# Designing a minibinder for signal peptidase I

The target is signal peptidase I from Actinomycetota, possibly a single domain of it.

Target sequence: MNNQSKHFGNANKEGLDHRGWIVGHFMEQDDVRHSNEVEIKWGAHPAGDKRASWVDEEYRTTVLLLIQGKFHINLDSESYVLENEGDYVMWGQGVSHSWRAELDSTVITVRWPSIS

Starting binder: QSLKKRLGPGAYYFYMRKLAVKAREKYGDSNPELQAIIEADDSDAPNPKRYEYTDEDQELLERLAR

In silico complex, binder last:
């Protein structure tokens, strides 16, 4: 029987299903984790990991929060270092971004809307 | 026995990303197959459900990482 109204899990164990994304439009439509309004990623990054390239045409609003580690965010010409649990950064439409992990890091990304 | 089954999916994902980091240190952007794997790992992938690491990906990354 499909348990569509509730879900219990572990983002590290489930992360491979959607490359760390656990909520969003890409979940099955009858799954409580499906949403067109928000998408959420659990990001597990080894030291030295970095984004392949800058994102230049972001239409979503994004919040990125550090759970643990040391994680660098570049927004346009500005750079921010997240190094304390709970440090976060937020950016809106038109802001280019990139990132890199200085230490093994875990971050949560929340952004909206979640549309293909 | 496959490494993915022994480690479980989360630890396997982290292992694969560590290999990619090492391979990127050695090759930069000079290997197109490596670049394809790295770009598919980005958080902005439009269809993340369809891109799992394959045995071929593991073989490649293990070779490039040493």

Every structure and outcome here is a computational prediction, and none comes from an assay.

## The binder's helix 2 and loop

How would you characterise the impact of the binder swaps R24->L and Y53->A on the bound state?

Result: It is probably destabilised, by prediction, so the starting binder remains the incumbent, the best design so far. R24, in helix 2, lies against the target's K50 and hydrogen bonds to its backbone, which leucine's side chain cannot do. Y53, in the loop, only grazes the target's R19. The mutant cannot be placed reliably on the target, so the cause stays open.

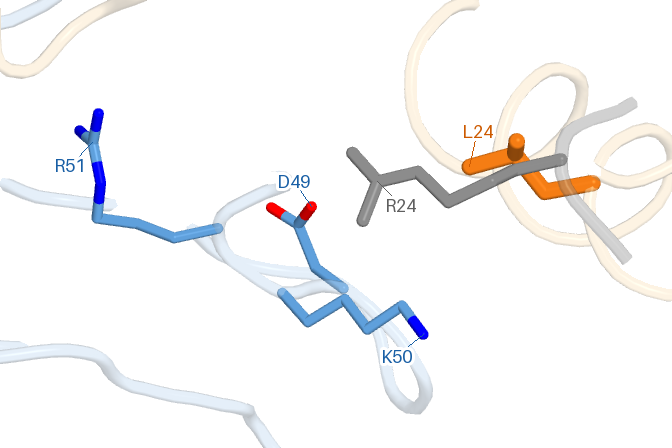
The binder's R24->L near the target's D49, K50 and R51, with the old side chain gray, the new one orange and target residues blue. Dashes in these pictures mark polar contacts in a single prediction; a bond that most other predictions lack is treated as absent in the text.

Is the mutant with K18->F and P48->Q a better binder than the incumbent?

Result: No, it is predicted to be poorer. The binder's K18, in helix 2, rests on the target's P46, and its loop residue P48 on the target's H18, W21 and F26. A flexible, polar glutamine may suit those rings less well than proline does, but the mutant has no dependable pose to test that against.

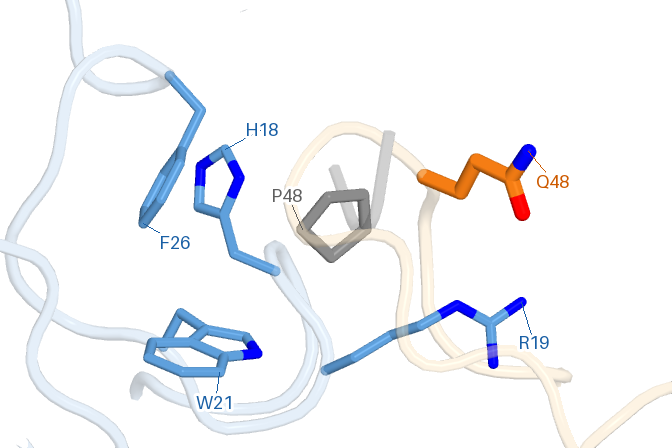
The binder's P48->Q with the target's H18, R19, W21 and F26.

If we swap in V21->F and Y53->R, does the binder hold onto the target any differently?

Result: Yes, its predicted hold is far weaker. The binder's V21, in helix 2, sits against the target's G48 and D49, where phenylalanine may be too bulky. Arginine at 53 could also be repelled by the target's R19. Both are guesses, since the model settles on no trustworthy pose.

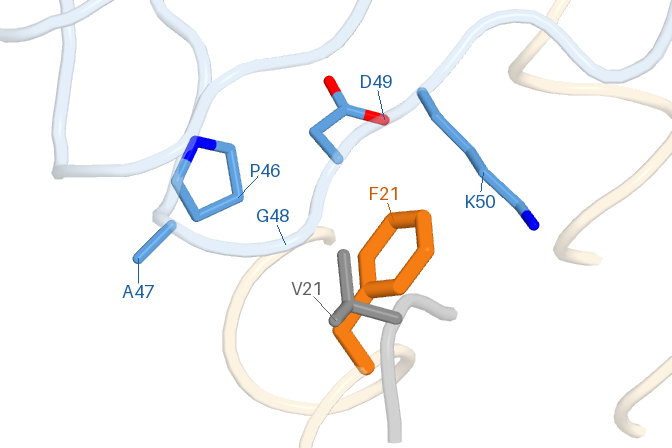
The binder's V21->F with the target's P46 to K50.

## Helix 2 and the loop along the target's N12 to R19

What do G10->L and A45->D do to the bound state?

Result: It is predicted to be stabilised, and this mutant becomes the incumbent. G10, in helix 2, only skims the target's N12, K13 and L16, whereas leucine packs against N12 and L16, plausibly burying nonpolar surface. A45, in the loop, has no lasting contact, and aspartate just reaches the target's R19. The loop also rearranges: the binder's D42 gains hydrogen bonds to the target's R51 and S53, while its D44 gives up a salt bridge to R51. Either swap could be responsible.

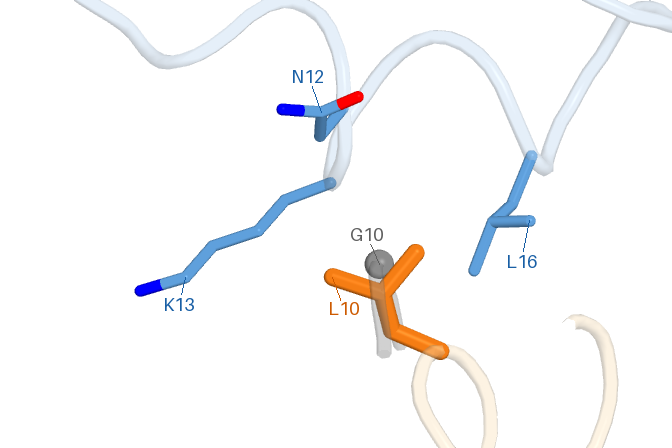
The binder's G10->L with the target's N12, K13 and L16.

Does P48->Y make a better binder than the incumbent?

Result: Yes, it is the better binder in the prediction, and it is carried forward. Both residues hydrogen bond to the target's R19 through their backbone, so the direct contact does not explain the gain. Nearby, the binder's S43 gains a backbone hydrogen bond to R19 too. Tyrosine may let the loop settle differently, with a broad ring suited to lying against arginine.

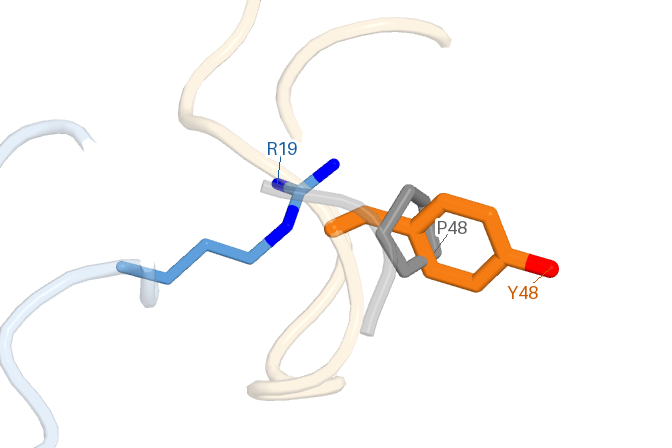
The binder's P48->Y with the target's R19.

With F14->R and K49->P swapped in, does the binder's hold change?

Result: Yes, it is expected to hold on better, and this is the new incumbent. In helix 2, F14 leans on the target's A44, while arginine instead hydrogen bonds to the backbone of the target's N12. In the loop, proline loses lysine's contact with the target's D17 but keeps the backbone hydrogen bond to R19, perhaps stiffening that stretch. The binder's D41 gains a salt bridge to R19. The credit cannot be divided between the swaps.

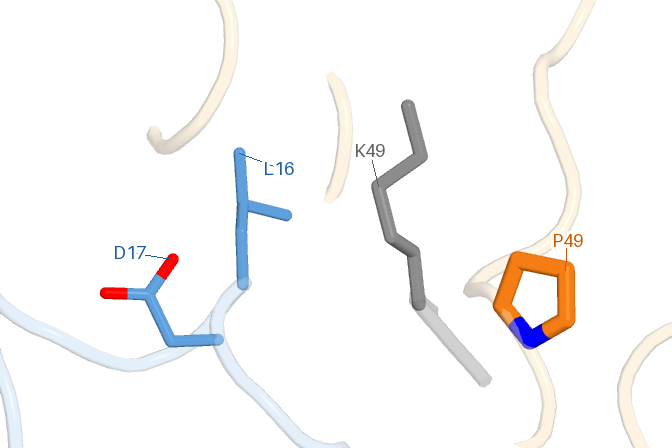
The binder's K49->P with the target's L16 and D17.

## The loop and its neighbouring helices

How does the bound state respond to N47->H and Y51->N, both in the loop?

Result: It is strongly destabilised in the model. The binder's N47 hydrogen bonds to the target's H25, whereas histidine lies against the target's F26. Position 51 has only a glancing contact with the target's R19 either way. Losing the bond to H25 may be the cost, though the binder's L10 also slips off the target's K13 and G15.

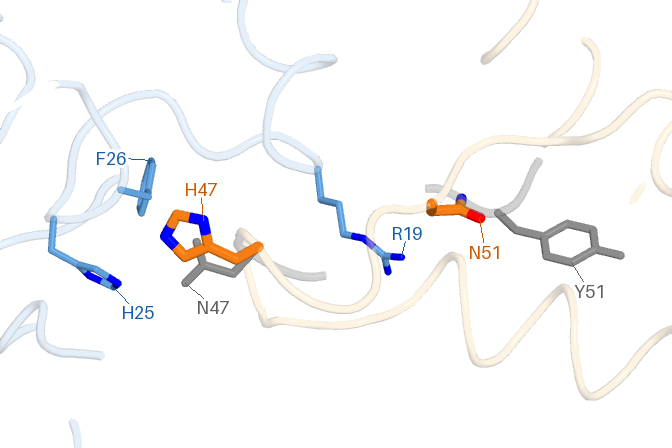
The binder's N47->H and Y51->N with the target's R19, H25 and F26.

Would you rank the mutant with E25->D and D41->Y above the incumbent?

Result: No, it is predicted to be a far poorer binder. D41, in helix 3, holds the target's R19 by a salt bridge and a backbone hydrogen bond, and uncharged tyrosine keeps neither. In helix 2, shortening E25 removes a faint contact with the target's A47 and G48. The lost charge pair looks the likelier cause, though it is not tested alone.

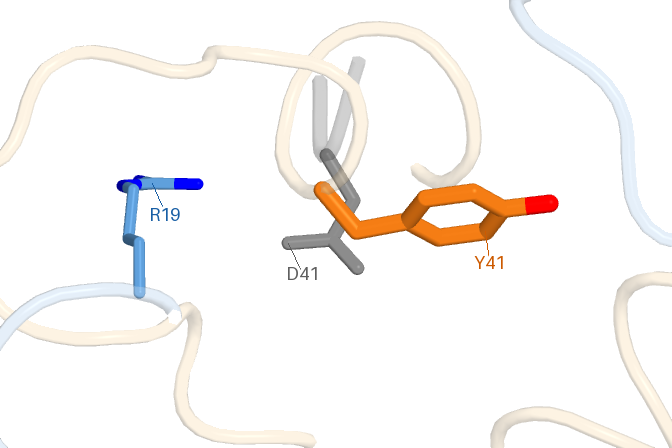
The binder's D41->Y with the target's R19.

If helix 2 takes Y13->F and K18->D, does the binder hold on any differently?

Result: Yes, it is predicted to lose hold. Phenylalanine at 13 covers the target's L16 as tyrosine does, but aspartate at 18 hardly reaches the target's P46, where lysine packs. Lysine's length and positive charge may both matter, which would also fit the loss in the mutant carrying K18->F.

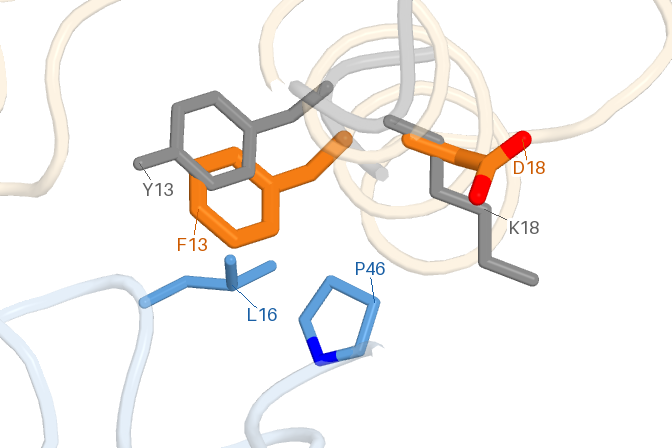
The binder's Y13->F and K18->D with the target's L16 and P46.

## The loop from S43 to R50

How would you characterise the effect of S43->E and D44->S on the bound state?

Result: The computed bound state is greatly destabilised. The binder's D44 forms salt bridges with the target's K41 and R111, packs on W21, and hydrogen bonds to W21 and R111 through its backbone. Serine merely brushes the target's R51 and R111. Glutamate at 43 takes up a salt bridge to K41, but sits near the target's like-charged D49 and loses serine's backbone bond to R19. An acid moved one position along seems a poor substitute.

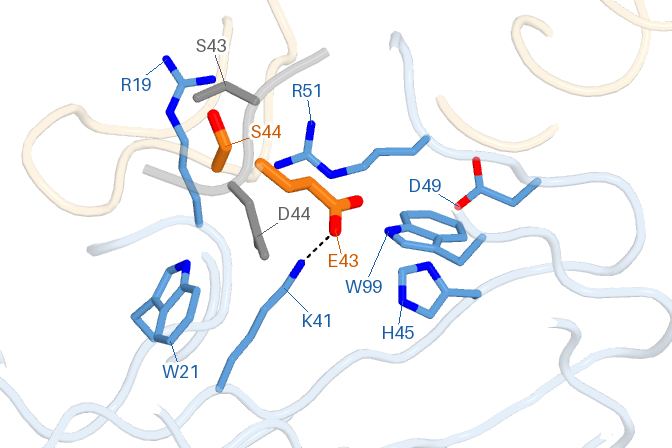
The binder's S43->E and D44->S with target residues including R19, W21, K41 and D49.

Is the mutant carrying L10->S, D45->A, N47->P and R50->Y the better binder?

Result: No, it is far poorer by prediction. Serine at 10 gives up leucine's packing on the target's K13, G15 and L16, and alanine at 45 trades a light touch on R19 for one on W21. Proline at 47 meets the target's H18, W21 and F26 but loses the bond to H25. Tyrosine at 50 lies along the target's D17 to R19, leaving arginine's contacts with G15 and L16 behind. The new packing apparently cannot offset the losses, and no single swap can be blamed.

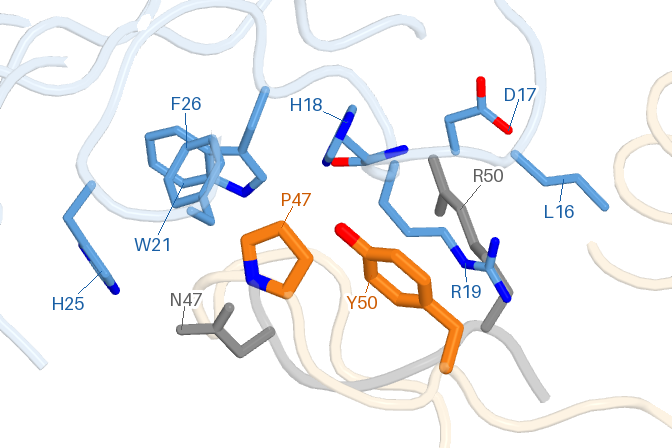
The binder's R50->Y and N47->P with the target's L16 to R19, W21, H25 and F26.

Do S43->V and Y48->P change how the binder holds on?

Result: Yes, the modelled hold is much weaker. Valine at 43 turns to the target's K41 and W99, abandoning serine's backbone bond to R19, and the binder's D41 loses its own backbone bond to R19. Proline at 48 still packs on R19, but it undoes a swap that helped by itself, so both changes may contribute.

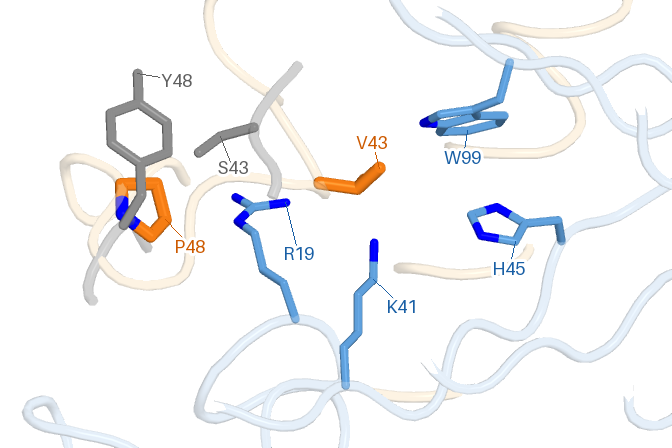
The binder's S43->V and Y48->P with the target's R19, K41, H45 and W99, the old binder laid onto the new pose.

What happens to the bound state with D44->N and R50->H?

Result: It is predicted to be heavily destabilised. Histidine at 50 keeps arginine's contacts with the target's G15, L16 and R19. Asparagine at 44 stays against the target's W21 and hydrogen bonds to K41, but the salt bridges to K41 and R111 are gone. Since asparagine has nearly aspartate's shape, this suggests that the charge matters, as the mutant with D44->S also implies.

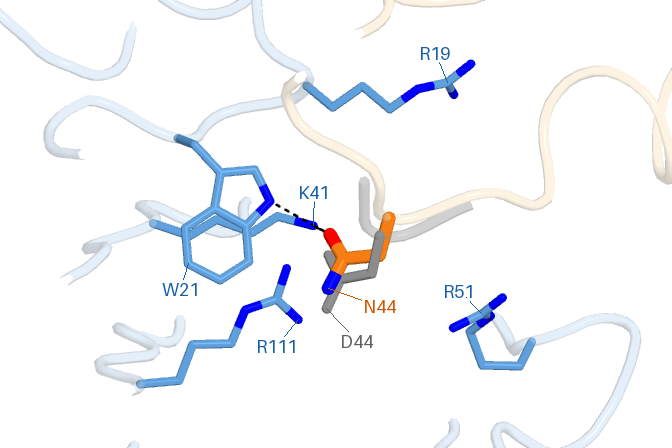
The binder's D44->N with the target's R19, W21, K41, R51 and R111.

## The middle of helix 2, with loop positions 43 and 50

Is the mutant with V21->G, R24->A, Y27->H and R50->V a better binder than the incumbent?

Result: Yes, it is predicted to be better, and it takes over as incumbent. Glycine at 21 and alanine at 24 give up most of their predecessors' contact with the target's G48 to K50, while position 27 has no lasting contact before or after. Valine at 50 loses the hydrogen bond to the target's G15 but still packs on L16 and R19. The binder's R17 gains contacts with the target's A44 and P46, and its E25 with A47.

Smaller side chains may let helix 2 sit closer, which would fit the losses in the mutants with V21->F and R24->L. Positive charges also disappear from beside the target's K50 and R19, although that alone is evidently no guarantee, since earlier mutants lacking either arginine fare worse. None of the four swaps is isolated.

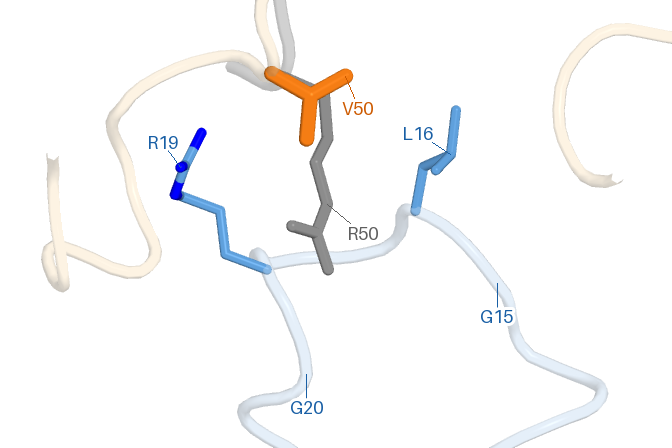
The binder's R50->V with the target's G15, L16, R19 and G20.

If we swap in A20->L and S43->P, is the hold any different?

Result: Yes, the binder is expected to lose hold. Position 20, in helix 2, stays clear of the target. Proline at 43 loses the backbone bond to the target's R19 and meets K41, R51 and W99 instead. The pose shifts, pulling the binder's R14 from the target's N12, and its R17 from A44 and P46. Proline may force the loop into a less suitable shape.

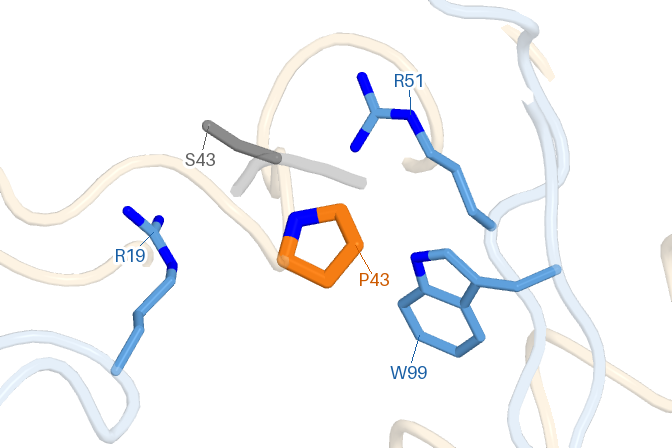
The binder's S43->P with the target's R19, R51 and W99.

How would you characterise the bound state when S43->P is paired with E25->D?

Result: It is severely destabilised in the prediction. Aspartate at 25 gains a salt bridge to the target's K50 but loses glutamate's packing on A47 and G48. Proline again leaves the target's R19 for K41 and W99, and the pose shifts with the same losses at the binder's R14 and R17. One new salt bridge apparently does not repay the displacement.

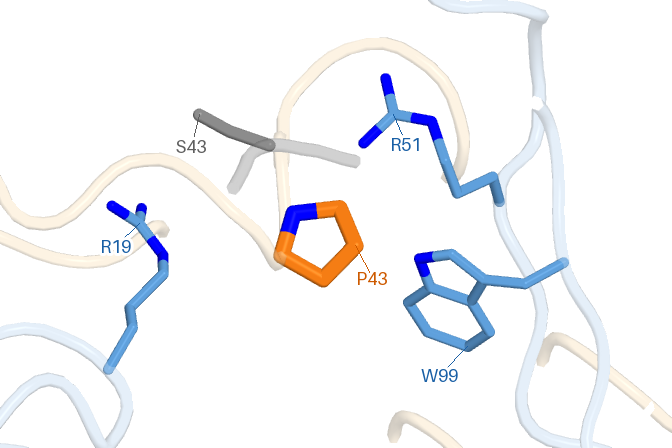
The binder's S43->P, in the mutant that also carries E25->D, with the target's R19, R51 and W99.

## What this target wants from a binder

The best design overall carries G10->L, F14->R, V21->G, R24->A, Y27->H, A45->D, P48->Y, K49->P and R50->V. It is predicted to bind far better than the starting binder, with a confidently modelled interface.

Final binder: QSLKKRLGPLAYYRYMRKLAGKAAEKHGDSNPELQAIIEADDSDDPNYPVYEYTDEDQELLERLAR

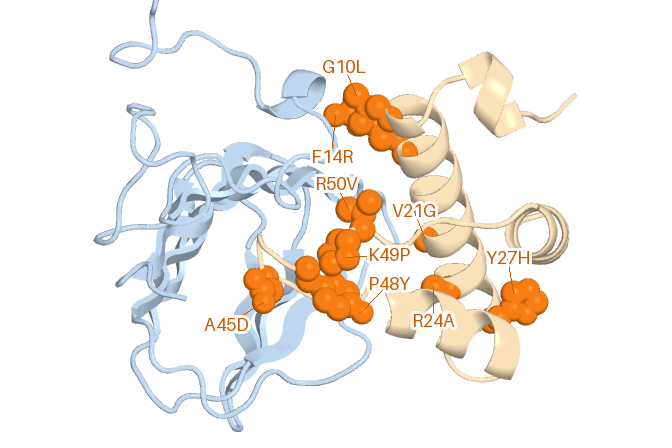
The whole final complex, with the target pale blue, the binder pale orange and the side chains that differ from the start as orange spheres.

The predictions favor an acidic stretch in the binder facing the target's positive charges: D41 paired with R19, D42 with R51, and D44 with K41 and R111. They favor keeping serine at 43, whose backbone bonds to the target's R19, and asparagine at 47, which bonds to its H25. The binder's P46 covers the target's W21 and F26, and its Y48, P49 and V50 line R19. Of the retained swaps, only tyrosine at 48 is shown to help by itself.

In helix 2, the predictions favor nonpolar or aromatic side chains at 10 and 13, against the target's L16. Long, positive ones suit 14, 17 and 18, which reach the target's N12, D49 and D104 respectively. Small residues appear to suit 21 and 24, with glutamate at 25 against the target's A47 and G48.

Bearing in mind that most swaps are tested in combination, the predictions argue against removing the charge at 41 or 44, replacing S43, N47 or K18, shortening E25, or placing large hydrophobic side chains at 21 and 24.